An arginine on one of the target's helices met the starting nanobody in several ways at once: through a salt bridge, through packing, and through hydrogen bonds to the binder's backbone. The target was a peptidase M1 membrane alanine aminopeptidase domain-containing protein from Chloroflexota, possibly just one domain of it. All structures and binding effects described here were computed from modelled interfaces, not measured.

Target sequence: MTYDLYGPDTGQYGAPVAVMLESVMAHEVAHQWFYNLVGNDQIEQPWLDESLAQFATWQYYADRYGLGAANGFKASLDARWARVENADIKVGQPVSAYTAKEYSAIAYGRGALFFFALRDQMGQEKFDTFMQDYSRQYAWDIATTDGLKSLAEKDCGCDLTKLFSEWIYAK

Starting nanobody: QVQLQESGGGLVQPGGSLRLSCAASGDILGFEPMGWYRQSPGKQRELVATILIFSRGAHVYSVKGRFTISRENAKNAWYLQMNSLKPEDTGVYYCHALDFDDKESWGQGTQVTVSS

Predicted complex (target, then binder):
């Protein structure tokens, strides 16, 4: 079962195709919620579905296999950002703002890592409420980066301006 | 070291279609991202579309709804289907791939000309 799974020895970016295949399938399933149900402008704000799909993939591994596999998958997200030497390239930019390498590193790596930072700032319970509210509020509708921020702030009763400036907004 | 070769460029009337192909000399499962860039006269080379190991591609706004990137792993190839072509799509189109050691491969380029 774990022979083709993320773990300490297989968490780096470029893991064998067999290890990566399950993560690709989980990511594509996550798009049923993050793109099909909760829409976004994939050109102007691609991170909204791609970064969330990567974060949902981490949750899939945590739920199905436990923290060892989940930590391995998270390490692969770290490795994606490391591909651009952890450059401070903001996540909330349109596709045209990136090279192909940066798009892979940022929308699929750094952007997913943002959701861990968001959860740490909001706390687990408020973050879980936010994720449910996000899906409900934007069901069959179009989410935006500003909308996501406002909803998270409403659900935590906190100011997330600094966090979004550090990770998301290009300025 | 992977060699990339584009094909499918040419002269086309506005509103027409072309399908660009990029053939790789080796297994494309070792590459992420793969994509297409174009260079218009007097401008810098710009990203048009990219595809990762995941099934979805990403496109720039100017080609939304008109171009579709796809990949065919069994043939070691990826494609750019270009529909509803406009004169502003004129340029040299290059396929591009990055392996997991960040070694880049570029094709020679194929000319696409949309005559007004």
């Amino acid at each position: 079962m774990t022979y083709d799974l993320y773990g300490p020895d297989t968490g780096q970016y470029g893991a064998p195709v067999a290890v990566m295949l399950e993560s690709v399938m989980a990511h594509e399933v996550a798009h049923q919620w993050f793109y099909n149900l909760v829409g976004n402008d994939q050109i102007e704000q691609p991170w909204l579905d791609e970064s969330l799909a990567q974060f949902a993939t981490w949750q899939y591994y945590a739920d199905r296999y436990g923290l060892g596999a989940a930590n391995g998958f998270k390490a692969s997200l770290d490795a994606r950002w490391a591909r651009v030497e952890n450059a401070d390239i903001k996540v909330g930019q349109p596709v045209s703002a990136y090279t192909a390498k940066e798009y892979s590193a940022i929308a699929y790596g750094r952007g997913a890592l943002f959701f861990f930072a968001l959860r740490d700032q909001m706390g687990q319970e408020k973050f879980d409420t936010f994720m449910q509210d996000y899906s409900r509020q934007y069901a069959w509708d179009i989410a935006t980066t500003d909308g996501l921020k406002s909803l998270a702030e409403k659900d935590c009763g906190c100011d997330l301006t600094k966090l979004f400036s550090e990770w998301i907004y290009a300025k | 070291q992977v060699q990339l070769q584009e094909s499918g460029g040419g002269l086309v009337q506005p509103g027409g279609s072309l399908r660009l192909s990029c053939a790789a000399s080796g297994d494309i499962l070792g590459f992420e991202p793969m994509g297409w860039y174009r260079q218009s006269p007097g401008k810098q080379r710009e990203l048009v579309a990219t595809i990762l190991i995941f099934s979805r591609g990403a496109h720039v706004y100017s080609v939304k709804g008109r171009f579709t990137i796809s990949r065919e792993n069994a043939k070691n190839a990826w494609y750019l289907q270009m529909n509803s072509l406009k004169p502003e799509d004129t340029g040299v189109y290059y396929c591009h791939a990055l392996d997991f050691d960040d070694k880049e491969s570029w094709g020679q380029g194929t000319q696409v000309t949309v005559s007004s």

Numbering runs sequentially along each chain, not by an antibody scheme. The arginine was the target's Arg83, which faced the binder's CDR1 and CDR3, while CDR2 lay against a largely helical surface including Val24, Glu28, Tyr103 and Tyr108. Every mutation was made in the binder, on the best design so far, called the parent.

The first variant, Glu32→Gln with Leu98→Met and Phe100→Ile, seemed to hurt predicted binding badly. It gave no reliable pose. In the parent, Glu32 formed a salt bridge with the target's Arg80, Leu98 packed against its Arg83 and Lys101, and Phe100 against its Tyr13 and Gly14. Neutral glutamine cannot keep a salt bridge, but the blame could not be apportioned.

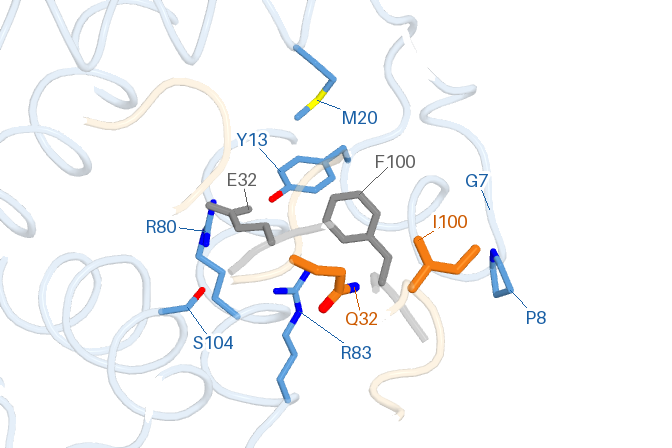
Glu32→Gln and Phe100→Ile near the target's Tyr13, Arg80 and Arg83, with old side chains gray, new ones orange and target residues blue. Throughout, dashed lines are the polar contacts of just the one model drawn; the text follows the consensus of the predictions, so the two can differ.

Leu52→Glu with Asp102→Phe was likely a large setback. No dependable complex emerged. Leu52 had rested on the target's Tyr103, Ser104 and Tyr108, where burying a carboxylate would probably be costly, and Asp102 had paired with its Arg83 and Lys101. Either exchange of charge and hydrophobicity could have been responsible.

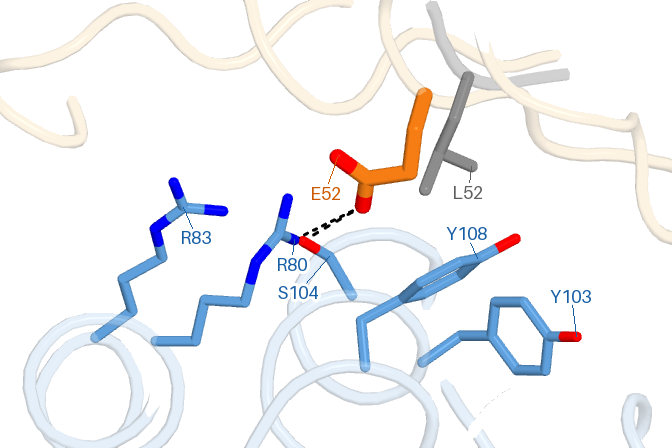
Leu52→Glu beside the target's Tyr103, Ser104 and Tyr108.

The sequence containing Ile53→Leu and Asp99→Tyr was predicted to bind more loosely. Isoleucine had packed against the target's Met20 and Val24, whereas leucine only grazed Met1 and Met20. Tyr99 kept the backbone hydrogen bond to the target's Arg83, but the binder's Ser55 lost its bonds to Glu28, suggesting a less well seated CDR2.

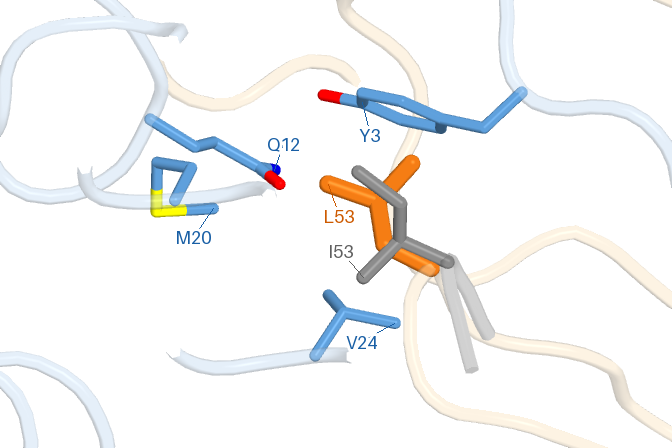
Ile53→Leu near the target's Met20 and Val24.

Pro33→Ala alone brought a large decrease in computed binding. The proline had nestled against the target's Ala100 and Lys101, and without it the binder could not be placed with confidence. Its ring probably supplied both a compact nonpolar surface and a restraint on the CDR1 backbone.

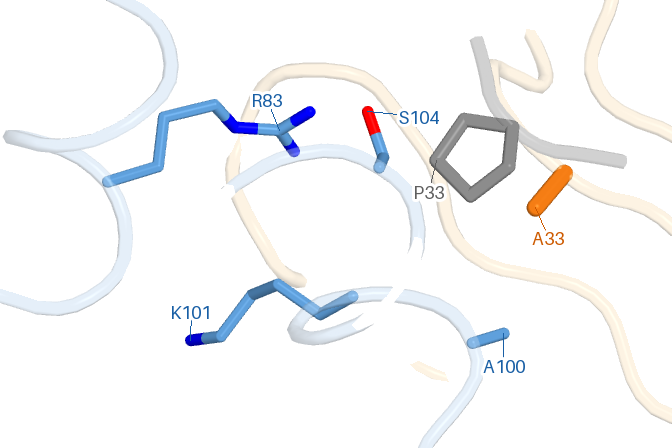
Pro33→Ala beside the target's Ala100 and Lys101.

Pro33→Ala together with Ser55→Gly appeared to damage predicted binding severely. The pose was again unresolved. Glycine lacks the hydroxyl that Ser55 offered the target's Glu28, but since losing the proline was enough by itself, little could be learned about the serine.

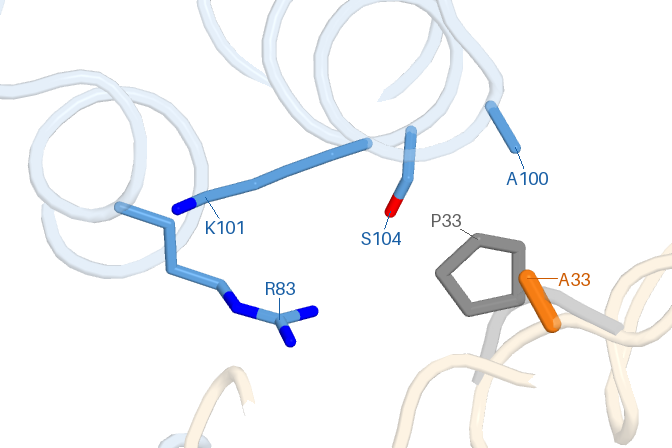
Pro33→Ala among the target's Arg83, Ala100, Lys101 and Ser104.

The combination of Thr50→Ala, Ser55→Arg and Phe100→His was probably a major step backward. It yielded no trustworthy pose. Thr50 had packed against the target's Ala100 and Tyr103, and Phe100 against its Tyr13 and Gly14. Arginine might complement the target's Glu28 in charge, yet may have been too long for the serine's place; no variant tested it alone.

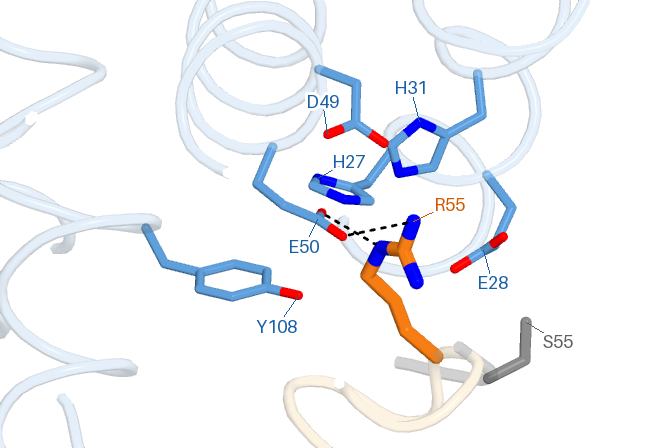
Ser55→Arg near the target's His27, Glu28 and His31.

With Leu29→Ser and Leu52→Met, the nanobody was expected to bind more tightly, and this variant became the parent. Methionine kept leucine's contacts with the target's Tyr103, Ser104 and Tyr108, and its flexible, unbranched chain may have fitted them better. Ser29 gave up packing on the target's Val17, and the binder's Phe100 left Tyr13 and Gly14. These contacts did not explain the gain.

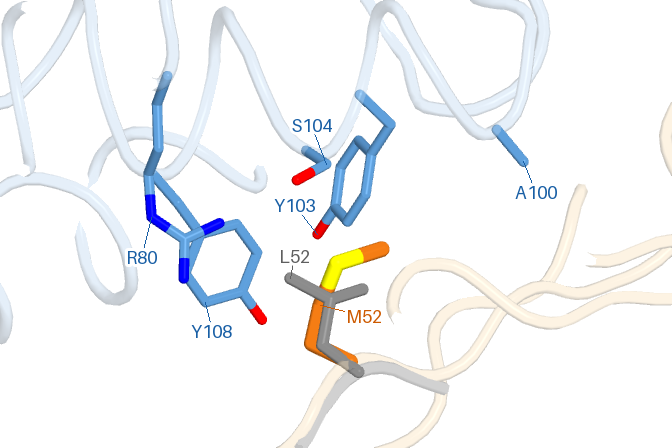
Leu52→Met against the target's Ala100, Tyr103, Ser104 and Tyr108.

Gly30→Arg produced an increase in computed binding and was carried forward. Glycine had made no consistent contact, while arginine brushed the target's Pro8, Asp9 and Thr10. Attraction to the aspartate was plausible, although so light a touch left the cause uncertain.

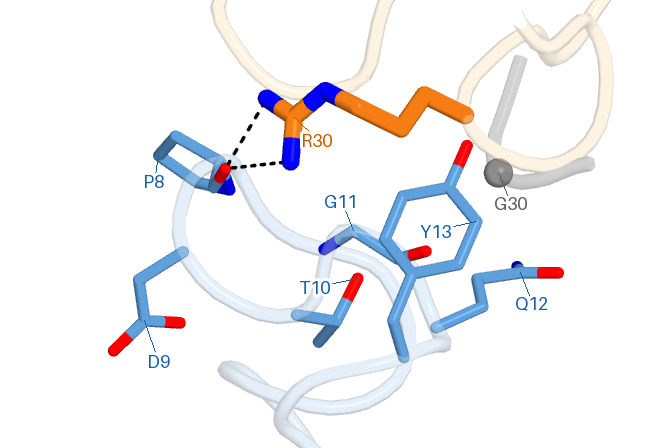
Gly30→Arg near the target's Pro8, Asp9 and Thr10.

Ile53→Leu, Phe54→Trp and Gly57→Pro together seemed to help predicted binding, and all three entered the parent. Leu53 took over the target's Val24, His27 and Tyr108, where Phe54 had sat, leaving isoleucine's contact with Tyr6. The larger Trp54 covered the target's Met20 and Val24. Pro57 made no lasting contact but may have stiffened the loop, and the binder's Glu32 gained a salt bridge to Arg83. Leu53 had earlier appeared in a poorer variant, so its value may have depended on its neighbours.

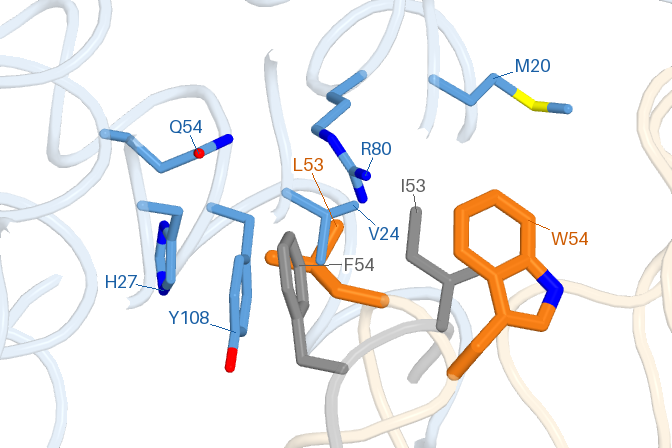
Phe54→Trp and Ile53→Leu by the target's Met20, Val24, His27 and Tyr108, with the old binder laid onto the new pose.

Met52→Leu with Asp102→Gln was likely a setback. In this parent, methionine also reached the target's Ala100, which leucine did not. Gln102 still packed against the target's Arg83 but could not form a salt bridge, and the binder's Glu32 lost its own bridge to that arginine. Reduced packing and weaker charge pairing may both have contributed.

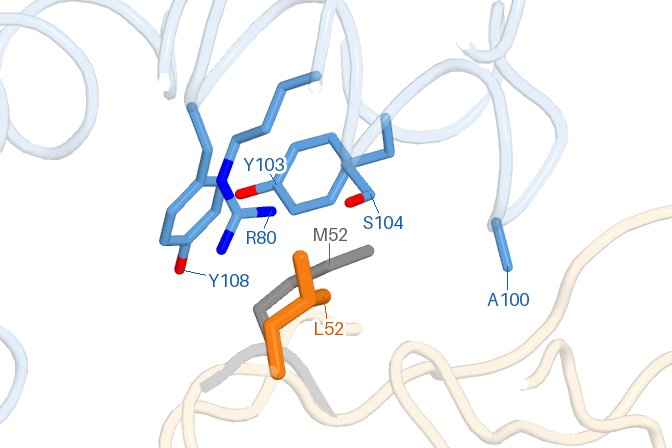
Met52→Leu beside the target's Ala100, Tyr103 and Tyr108.

The sequence bearing Glu32→Arg, Pro33→Thr and Phe100→Asn was modelled as binding far more loosely. No convincing pose was found. The charge reversal put an arginine where glutamate had bridged the target's Arg80 and Arg83, inviting repulsion. The variant also removed the proline, already seen to be sensitive, and the phenyl ring that now lay on the target's Met20.

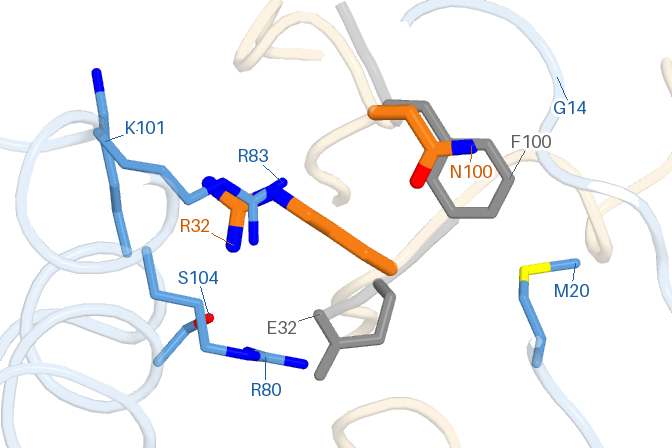
Glu32→Arg and Phe100→Asn near the target's Met20, Arg80 and Arg83, with the variant laid onto the parent's pose.

For Leu53→Thr with Asp102→Glu, the predicted change in binding was a steep decrease. Threonine, shorter and more polar, held none of leucine's contacts with the target's Val24, His27 and Tyr108. The pose shifted, and although Glu102 formed salt bridges with the target's Arg83 and Lys101, the binder's Glu32 lost its bridge to Arg83. Lost hydrophobic packing seemed the likelier cause.

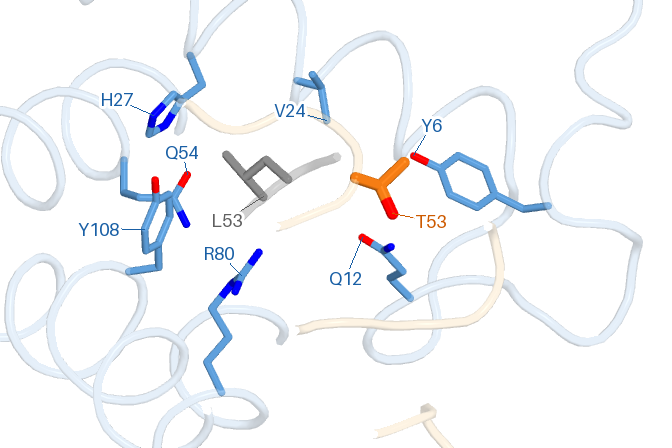
Leu53→Thr near the target's Val24, His27 and Tyr108.

Met52→Phe, His59→Tyr and Asp101→Gln appeared to hurt computed binding greatly. Phe52 touched the same target residues as methionine, position 59 still only skimmed the target's Ile43 and Val95, and position 101 remained out of steady contact. However, the binder's Pro33, Leu47 and Ala58 each lost packing. A rigid ring at 52 may have wedged the surfaces apart, though the contacts hardly accounted for so large an effect.

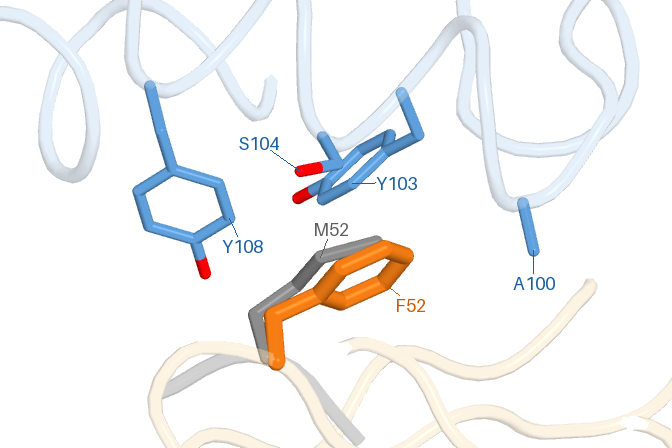
Met52→Phe against the target's Ala100, Tyr103, Ser104 and Tyr108.

The variant with Trp54→Phe, Asp101→Thr and Asp102→Arg was probably a step down. Phe54 kept the target's Val24 but traded Met20 for Leu21, and Thr101 made no steady contact. Arg102 hydrogen-bonded to the backbone of the target's Asp9, yet placed a like charge beside Arg83 where a salt bridge had been. The pose moved and the binder's Leu53 left Val24 and His27, losses that new hydrogen bonds from its Arg30 apparently did not offset.

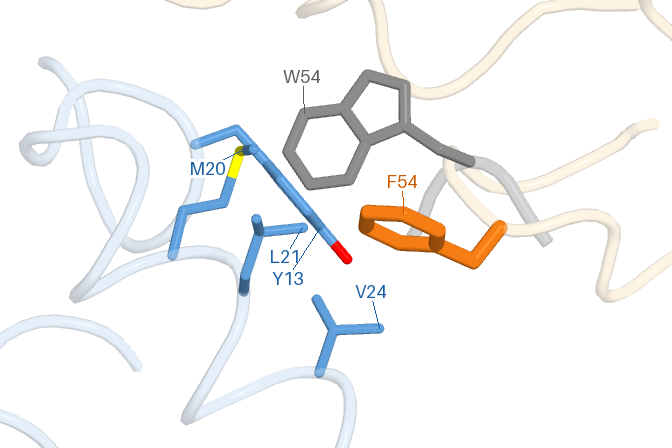
Trp54→Phe near the target's Met20, Leu21 and Val24.

The sequence containing Phe100→Gly was predicted to bind about as tightly as the parent, which was retained. Packing against the target's Met20 vanished with the ring, while small gains and losses elsewhere seemed to cancel. In this background the phenylalanine was apparently dispensable, perhaps because the binder's Trp54 also covered Met20.

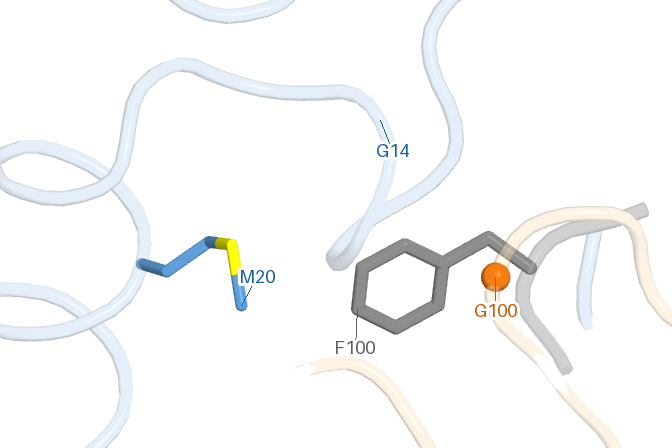
Phe100→Gly near the target's Gly14 and Met20.

The best design overall carried Leu29→Ser, Gly30→Arg, Leu52→Met, Ile53→Leu, Phe54→Trp and Gly57→Pro. It was predicted to bind far better than the starting nanobody, through a confidently modelled interface.

Final nanobody: QVQLQESGGGLVQPGGSLRLSCAASGDISRFEPMGWYRQSPGKQRELVATIMLWSRPAHVYSVKGRFTISRENAKNAWYLQMNSLKPEDTGVYYCHALDFDDKESWGQGTQVTVSS

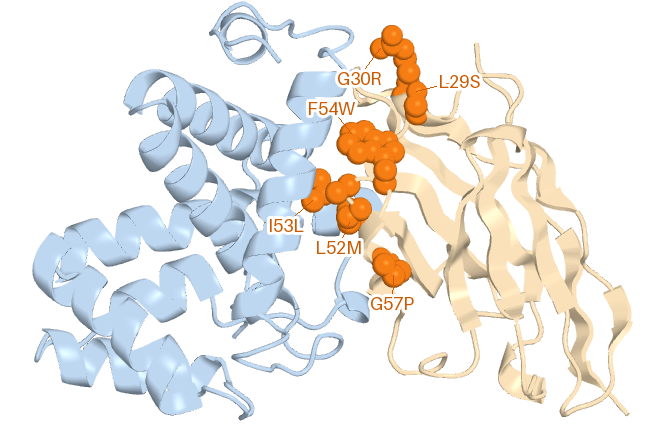
The whole final complex, with the target pale blue, the binder pale orange and side chains that differ from the start shown as orange spheres.

The predictions favored a binder that answered the target's charges and packed closely against its helices. The binder's Glu32 and Asp102 served the basic patch around the target's Arg80 and Arg83, while its Ser55 bonded to Glu28 and its Arg56 paired with Glu28, Asp49 and Glu50. The preferred hydrophobic set was proline at 33 against the target's Ala100, flexible methionine at 52 against Tyr103 and Tyr108, and leucine at 53 with tryptophan at 54 around Val24. Arginine helped at the peripheral position 30, and position 100 could do without a side chain.

The clearest thing to avoid was replacing Pro33. The computed results also discouraged neutral or positive residues at 32 and 102, a charge or aromatic ring at 52, and a small polar residue at 53, although those mutations were only ever tested alongside others.